# Fitting a nanobody to the helices of an acetyltransferase

The target is an acetyltransferase from Synechococcales, or possibly one domain of it. Its binding site is mostly helical, mixing charged and hydrophobic side chains beside a loop near the N-terminus.

Target sequence: MTEQTSQAPSIEELIETITELTAYRERLFDDVVGLGKKLRLSQKKIDATIKEHPELTRIDEILTQLKLQRDTQESQA

The binder is a nanobody of 117 residues, starting as: EVQLVESGGGLVQTGGSLRLSCTASGSLLSFSYAGWYRQVPGTQYELVAGIRFSGRTKYEDSVKGRFTISRDNAKNTLYLQMNSLKPEDTGMYYCAGRNILLGSTSWGQGTQVTVSS

Predicted structure:
Amino acid sequence: MTEQTSQAPSIEELIETITELTAYRERLFDDVVGLGKKLRLSQKKIDATIKEHPELTRIDEILTQLKLQRDTQESQA
Amino acid sequence: EVQLVESGGGLVQTGGSLRLSCTASGSLLSFSYAGWYRQVPGTQYELVAGIRFSGRTKYEDSVKGRFTISRDNAKNTLYLQMNSLKPEDTGMYYCAGRNILLGSTSWGQGTQVTVSS
């Protein structure tokens, strides 16, 4: 309700954010693969780039935490 | 907690341009939504432009076509390009972002934009 909440987004905000971030991850993944193919990198190099990609790694960490928060709130509702 | 620092404000004549920057002390991806807000003294804050995780943007009607929000996730920096400035654009401009994991909103301290005729 307040603009300065320090905790607990609504379950609807969590679900919307998970959906949006998942779609963004898919686009970023496709962009990384596409650039690798355009530059004619080997598949091994493309896979290494994906595995070591700092933005993809950060997104996966955030998604894990958001899903845990969603599951926790659902078990209490 | 991610801190936000704005820069690029100043005095400009009508019709001029400014580019505001907002640098985050950590990842911009910590924010599900980030944007620029402004306040003319004696008024409430209004959204000027916003950008979501997905890159989707939203603009206040009065700035559409003149202002462009963008970001550089590698530099953790949010930008507002302001063209064709008008005196009514004068105000304090703030960068803000919603950190959904912490359930909080982070605000910068603001940068003054003054548009003279």
């Amino acid at each position: 309700m307040t603009e300065q909440t320090s905790q607990a987004p609504s379950i609807e905000e969590l679900i919307e954010t998970i959906t949006e971030l998942t779609a963004y991850r898919e686009r970023l993944f496709d962009d990384v693969v596409g650039l690798g193919k355009k530059l004619r990198l080997s598949q091994k190099k493309i896979d290494a780039t994906i595995k070591e990609h700092p933005e993809l790694t950060r997104i996966d960490e955030i998604l894990t935490q958001l899903k845990l928060q969603r599951d926790t709130q659902e078990s209490q509702a | 907690e991610v801190q936000l620092v704005e820069s690029g404000g100043g005095l400009v004549q009508t019709g001029g341009s400014l580019r505001l920057s907002c640098t985050a002390s950590g990842s911009l991806l910590s924010f599900s939504y980030a944007g620029w807000y402004r306040q003319v003294p004696g008024t409430q804050y209004e959204l000027v432009a916003g950008i979501r995780f997905s890159g989707r943007t939203k603009y206040e009607d009065s700035v559409k076509g003149r202002f462009t929000i963008s970001r550089d996730n590698a530099k953790n920096t949010l930008y507002l390009q302001m063209n064709s400035l008008k005196p009514e654009d004068t105000g304090m401009y703030y960068c803000a972002g919603r950190n959904i994991l912490l359930g909080s909103t982070s605000w910068g301290q603001g940068t003054q934009v003054t548009v003279s005729s």

Numbering runs sequentially along each chain, not by an antibody scheme. All structures and binding effects here are model predictions, so experiments might show something different. Each step alters the parent sequence, meaning the best design so far, and changes carry forward only where stated.

## CDR2 and the CDR3 tip

The first step is S54K. The binder's S54, in CDR2, rests against target E20 and hydrogen-bonds to it, with a backbone hydrogen bond to target R27 as well. Predicted binding is weaker than that of the parent sequence. No reliable pose emerges, but a long lysine probably cannot reproduce serine's close polar fit.

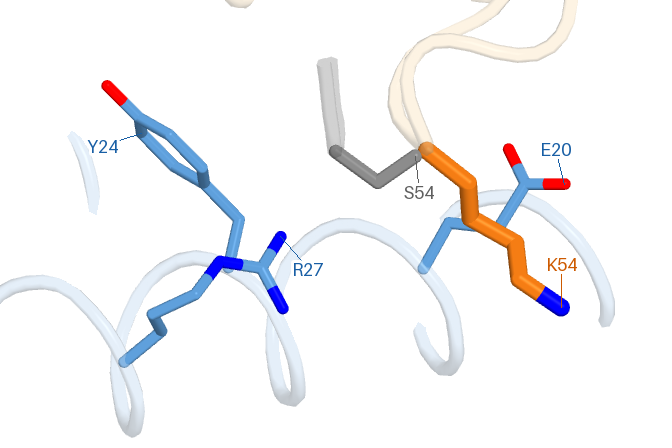
S54K beside target E20, Y24 and R27, with the old side chain gray, the new one orange and target residues blue. Dashes in these pictures mark polar contacts in a single prediction; a bond that most other predictions lack is treated as absent in the text.

I100P/S104T alters CDR3, where I100 lies against target P9, E13, L14, T17 and L66, and S104 grazes target T5 and S6. Should the pair be adopted, the target is expected to be held about as tightly. The pose is uncertain, though compact, nonpolar proline may be a passable substitute for isoleucine.

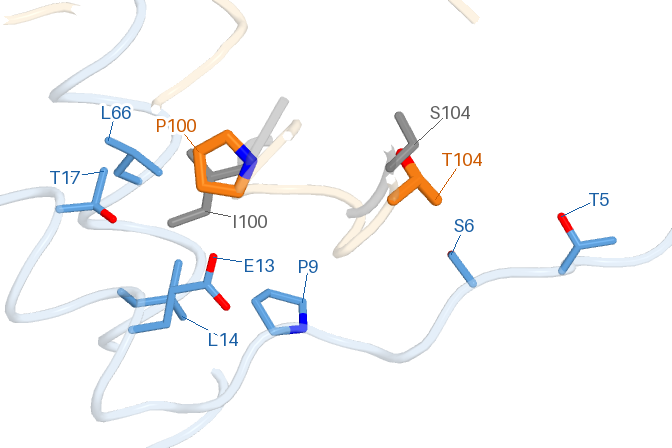
I100P/S104T with target T5, S6, P9, E13, L14, T17 and L66.

L102Y replaces a CDR3 leucine that only brushes target S6. The variant is predicted to associate about as readily as the parent sequence. Tyrosine makes the same glancing contact, suggesting that this side chain contributes little.

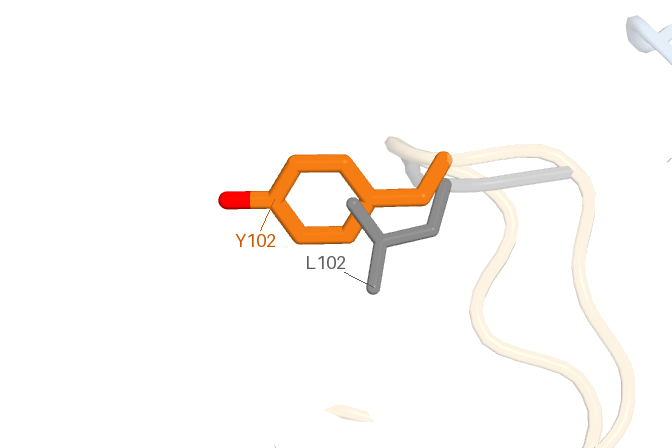
L102Y, with no target residue close enough to draw.

Next door, L101F changes a leucine lying against target Q65 and L66. As a result, predicted affinity is gained, and this variant becomes the parent sequence. F101 keeps both contacts, reaches target I62 and makes a backbone hydrogen bond to target Q69. Binder L102 gains a backbone-to-backbone bond with target A8, while binder I100 loses target P9 and E13. The larger ring probably covers the helix's hydrophobic patch more fully.

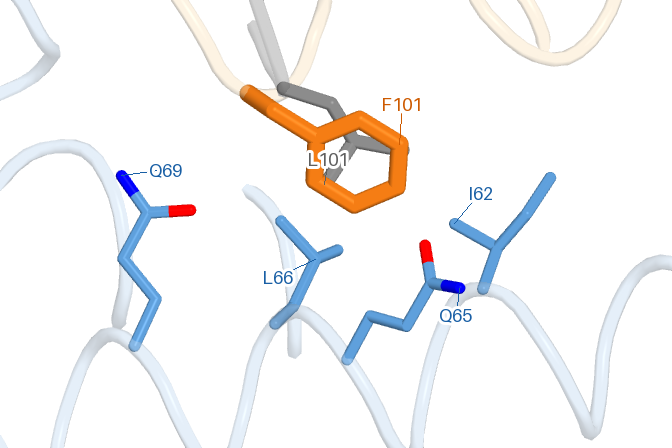
L101F with target I62, Q65, L66 and Q69.

I100F puts the same ring in place of an isoleucine now touching target T17 and L66. Modelled affinity is far lower than that of the parent sequence. There is no dependable pose, but the space between the helices may be too tight for phenylalanine.

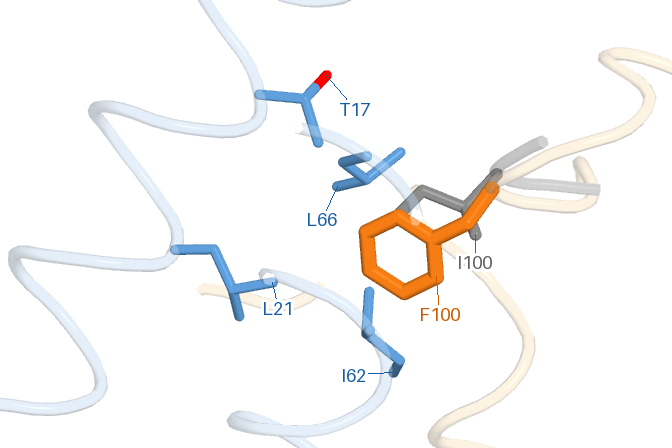
I100F with target T17, L21, I62 and L66.

## Charged and nonpolar contacts across the loops

R98H/S104R changes CDR3's R98, which forms a salt bridge with target E13, and the serine skimming target T5 and S6. Predicted binding after this step is sharply reduced, with no clear pose. Histidine is shorter and mostly neutral, so losing the bridge is a plausible cause, although S104R could share the blame.

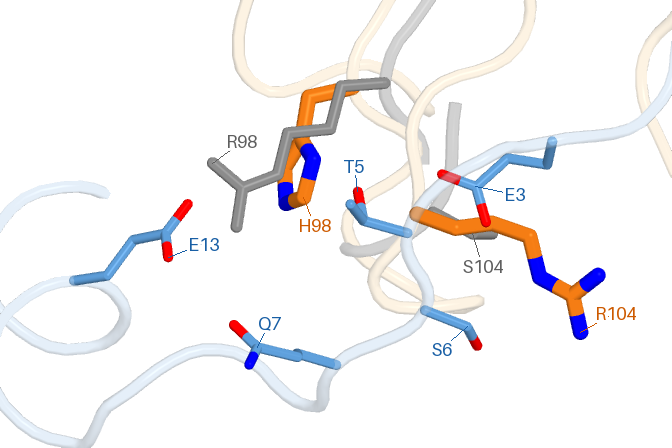
R98H/S104R with target E3, T5, S6, Q7 and E13.

S27R/R52M/R98P/S104D spans all three binding loops. Binder R52 and R98 form salt bridges with target E20 and E13 respectively, while binder S27 grazes target R58 and binder S104 grazes target T5 and S6. This variant's computed binding is far weaker than that of the parent sequence. Its placement is unresolved, but removing two positive charges facing an acidic helix is probably costly.

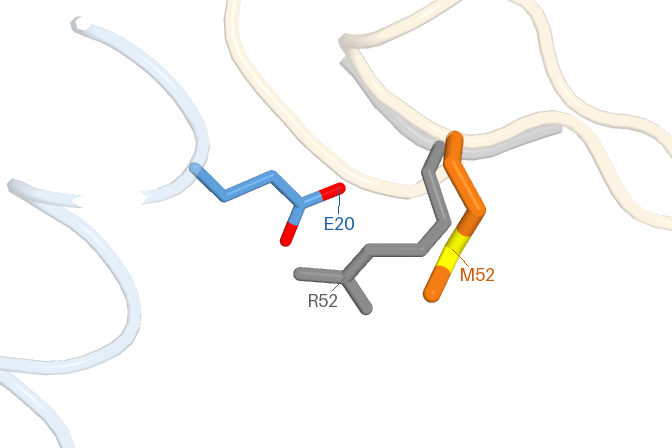
R52M near target E20, with the variant laid onto the earlier design's pose.

L29A shortens a CDR1 leucine that leans on target E55 and R58. Should it be adopted, the target is expected to be held much more weakly. No trustworthy pose results. Charged residues have nonpolar stems, and alanine is probably too short to pack against them.

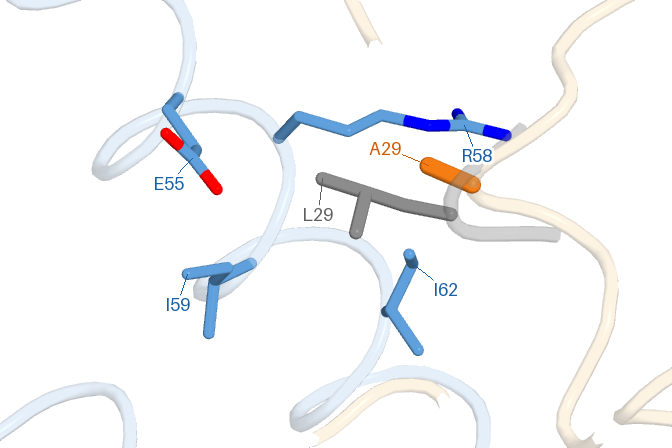
L29A with target E55, R58, I59 and I62.

F53R/K58Y alters CDR2, where F53 sits on target T17, E20 and L21, and K58 has no lasting target contact. The variant is predicted to associate far less readily than the parent sequence. Its pose is unsettled and neither change is tested alone, but arginine seems a poor replacement for a ring against target L21.

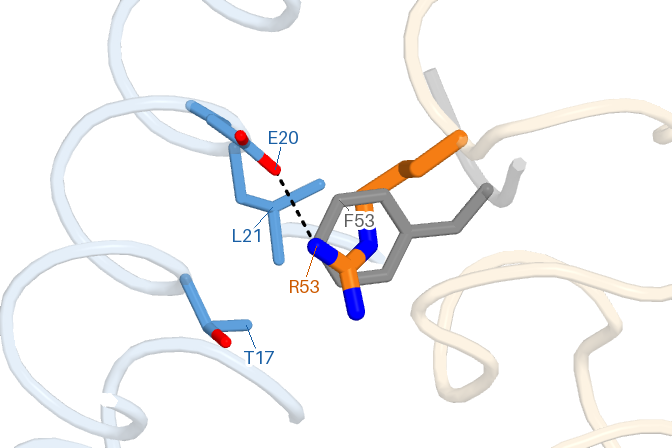
F53R with target T17, E20 and L21.

S30L/T57S/K58N/F101L changes three binder residues without steady contacts and removes the ring lying on target I62, Q65 and L66. As a result, predicted affinity is lost. L101 no longer reaches target I62, although the new L30 does. Binder N73 gains a hydrogen bond to target Y24, binder S54 loses contact with that tyrosine, and the backbone bond to target A8 disappears. Undoing L101F is the likeliest cause.

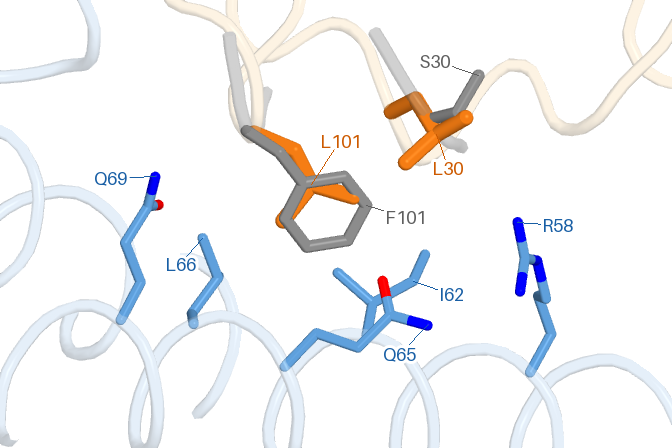
F101L and S30L with target R58, I62, Q65, L66 and Q69.

## Along the target's N-terminal loop

L102F changes a binder residue whose backbone hydrogen-bonds to that of target A8. Modelled affinity is about the same as that of the parent sequence. The bond persists, as might be expected of a contact that uses no side-chain atoms.

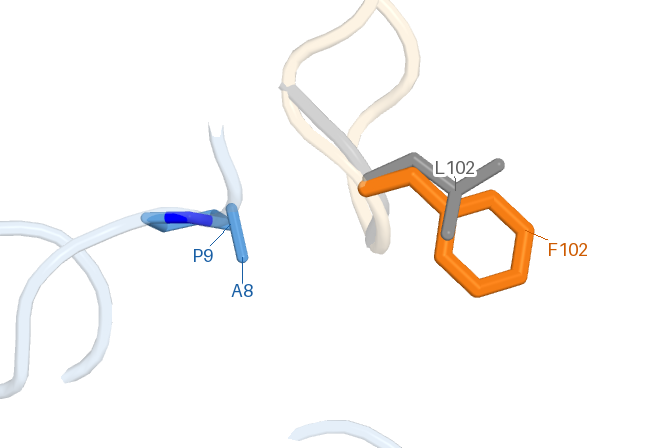
L102F with target A8 and P9.

S104P replaces the CDR3 serine that lightly touches target T5 and S6. Predicted binding after this change is greatly reduced, and no firm pose emerges. Those faint contacts do not explain the drop; proline may force an unsuitable backbone shape here.

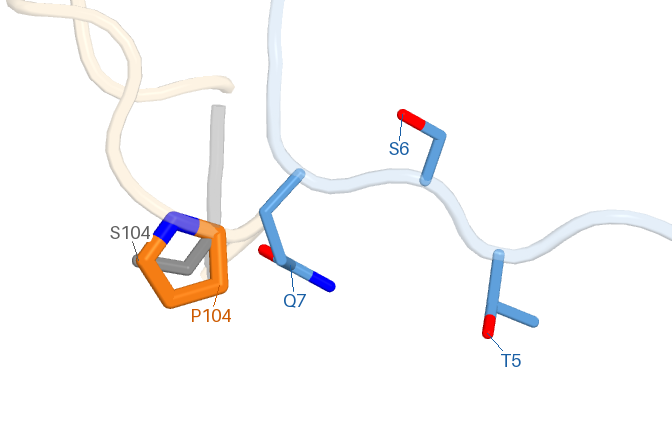
S104P with target T5, S6 and Q7.

Y33F/I100K/L102A/S104E combines a CDR1 position lacking steady contacts with three in CDR3. There, I100 meets target T17 and L66, L102 bonds to target A8, and S104 skims target T5 and S6. The variant's predicted binding is far weaker than that of the parent sequence. With no reliable pose, one suspect is the charge placed at position 100, beside the target's hydrophobic L66.

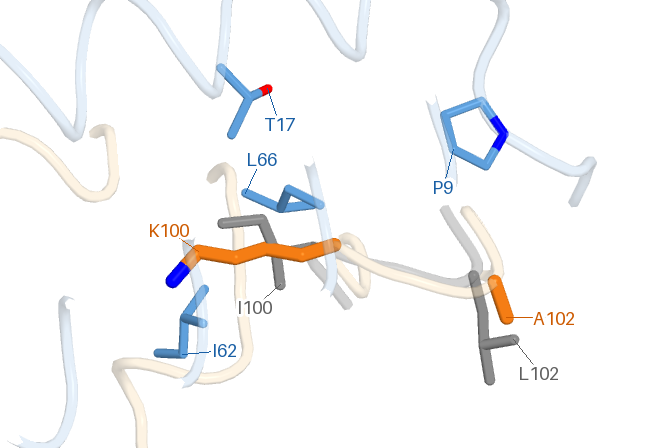
I100K and L102A with target P9, T17, I62 and L66.

S30L/L102T changes a CDR1 serine with no stable contact and the leucine bonded to target A8. With both adopted, the target is expected to be held more tightly, and this becomes the parent sequence. T102 keeps the backbone bond and L30 finds no steady partner, so the contacts leave the gain unexplained.

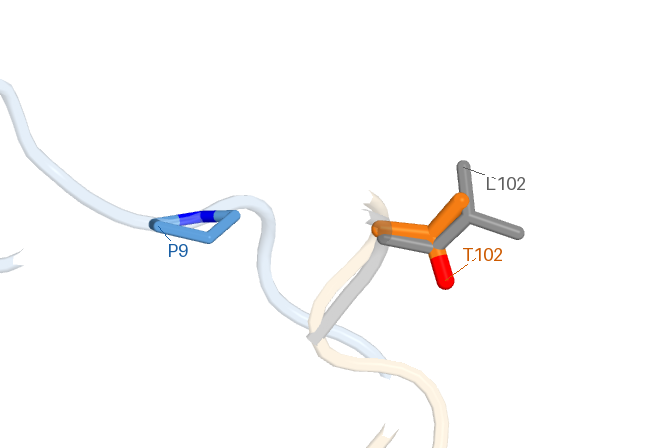
L102T with target P9.

## CDR2 and its neighbors on the acidic helix

In S27Y/S54Y/F101L/T102Y, the outgoing S27 grazes target R58, and S54 engages target E20, Y24 and R27. Binder F101 contacts target I62, Q65, L66 and Q69, and binder T102 bonds to target A8. The variant is predicted to associate far less readily than the parent sequence. Its pose is unclear, but crowding at position 54 and losing the ring at 101 may both contribute.

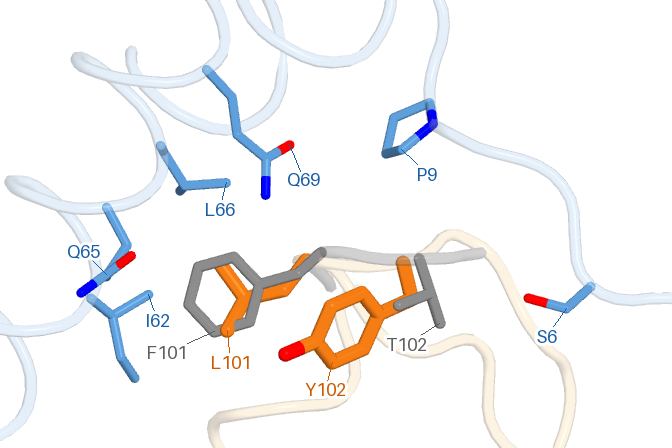
F101L and T102Y with target S6, P9, I62, Q65, L66 and Q69.

S32N/R52K/N99H/S104I touches all three loops. Binder S32 and N99 lack steady contacts, R52 forms a salt bridge with target E20, and S104 now hydrogen-bonds to target S6. The result is a large gain in predicted affinity, and the variant becomes the parent sequence.

N32 settles against target T17 and E20. K52 still touches target E20 but moves its salt bridge to target E16, H99 brushes target P9, and I104 has no steady partner. Binder L29 gains target I59 and I62, and binder S54 trades packing on target E20 for a backbone hydrogen bond to it. Binder F53 loses target T17, and binder N73 loses its bond to target E55. Broader coverage of the helices may explain the gain, though no single change can take the credit.

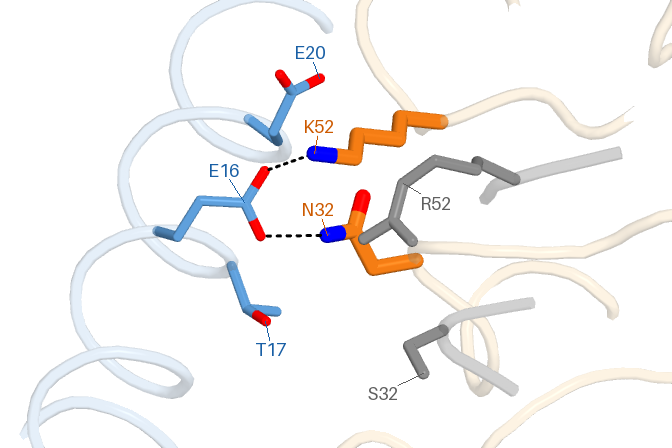
R52K and S32N with target E16, T17 and E20.

K58T replaces a CDR2 lysine with no persistent target contact. Computed affinity is about the same as that of the parent sequence, which is retained. Threonine finds no partner either, suggesting that this position lies outside the interface.

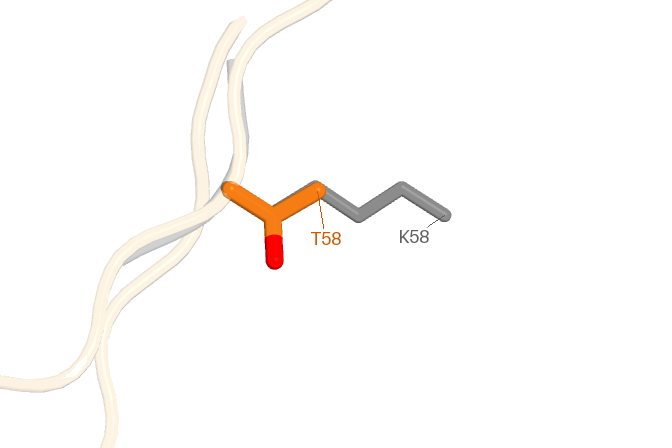
K58T, with no target residue near enough to show.

## What this target wants

The best design overall carries S30L/S32N/R52K/N99H/L101F/L102T/S104I. It has a confidently modelled interface and is predicted to bind far better than the starting nanobody.

Final sequence: EVQLVESGGGLVQTGGSLRLSCTASGSLLLFNYAGWYRQVPGTQYELVAGIKFSGRTKYEDSVKGRFTISRDNAKNTLYLQMNSLKPEDTGMYYCAGRHIFTGITSWGQGTQVTVSS

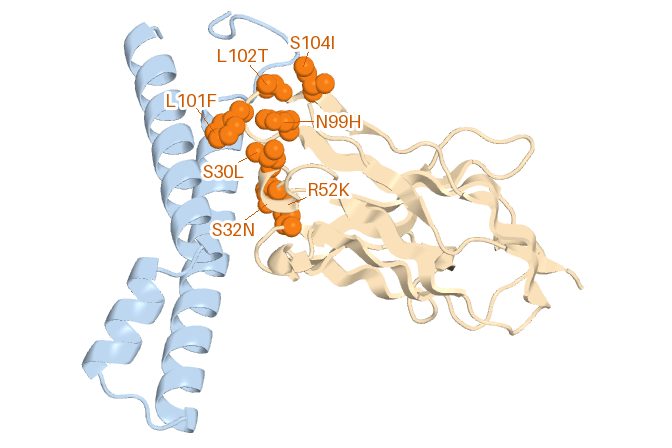
The whole final complex, with the target pale blue, the binder pale orange and side chains that differ from the start as orange spheres.

The predictions favor nonpolar binder side chains sized to the helical surface. L29 covers target Y24, R58, I59 and I62, while F53 meets target E20 and L21. Position 100 suits a compact residue such as isoleucine against target T17 and L66, whereas 101 prefers phenylalanine to leucine across target I62, Q65 and L66.

Around these, the favored design sets positive K52 and R98 opposite target E16 and E13, and small polar N32 and S54 beside target E20. Framework N73 hydrogen-bonds to target Y24. Binder position 102 accepts varied side chains.

The models argue against alanine at binder position 29, lysine at 54, phenylalanine at 100 and proline at 104. Less certainly, since the evidence comes from combined changes, they also disfavor removing the positive charge at 98 or introducing one at 53 or 100.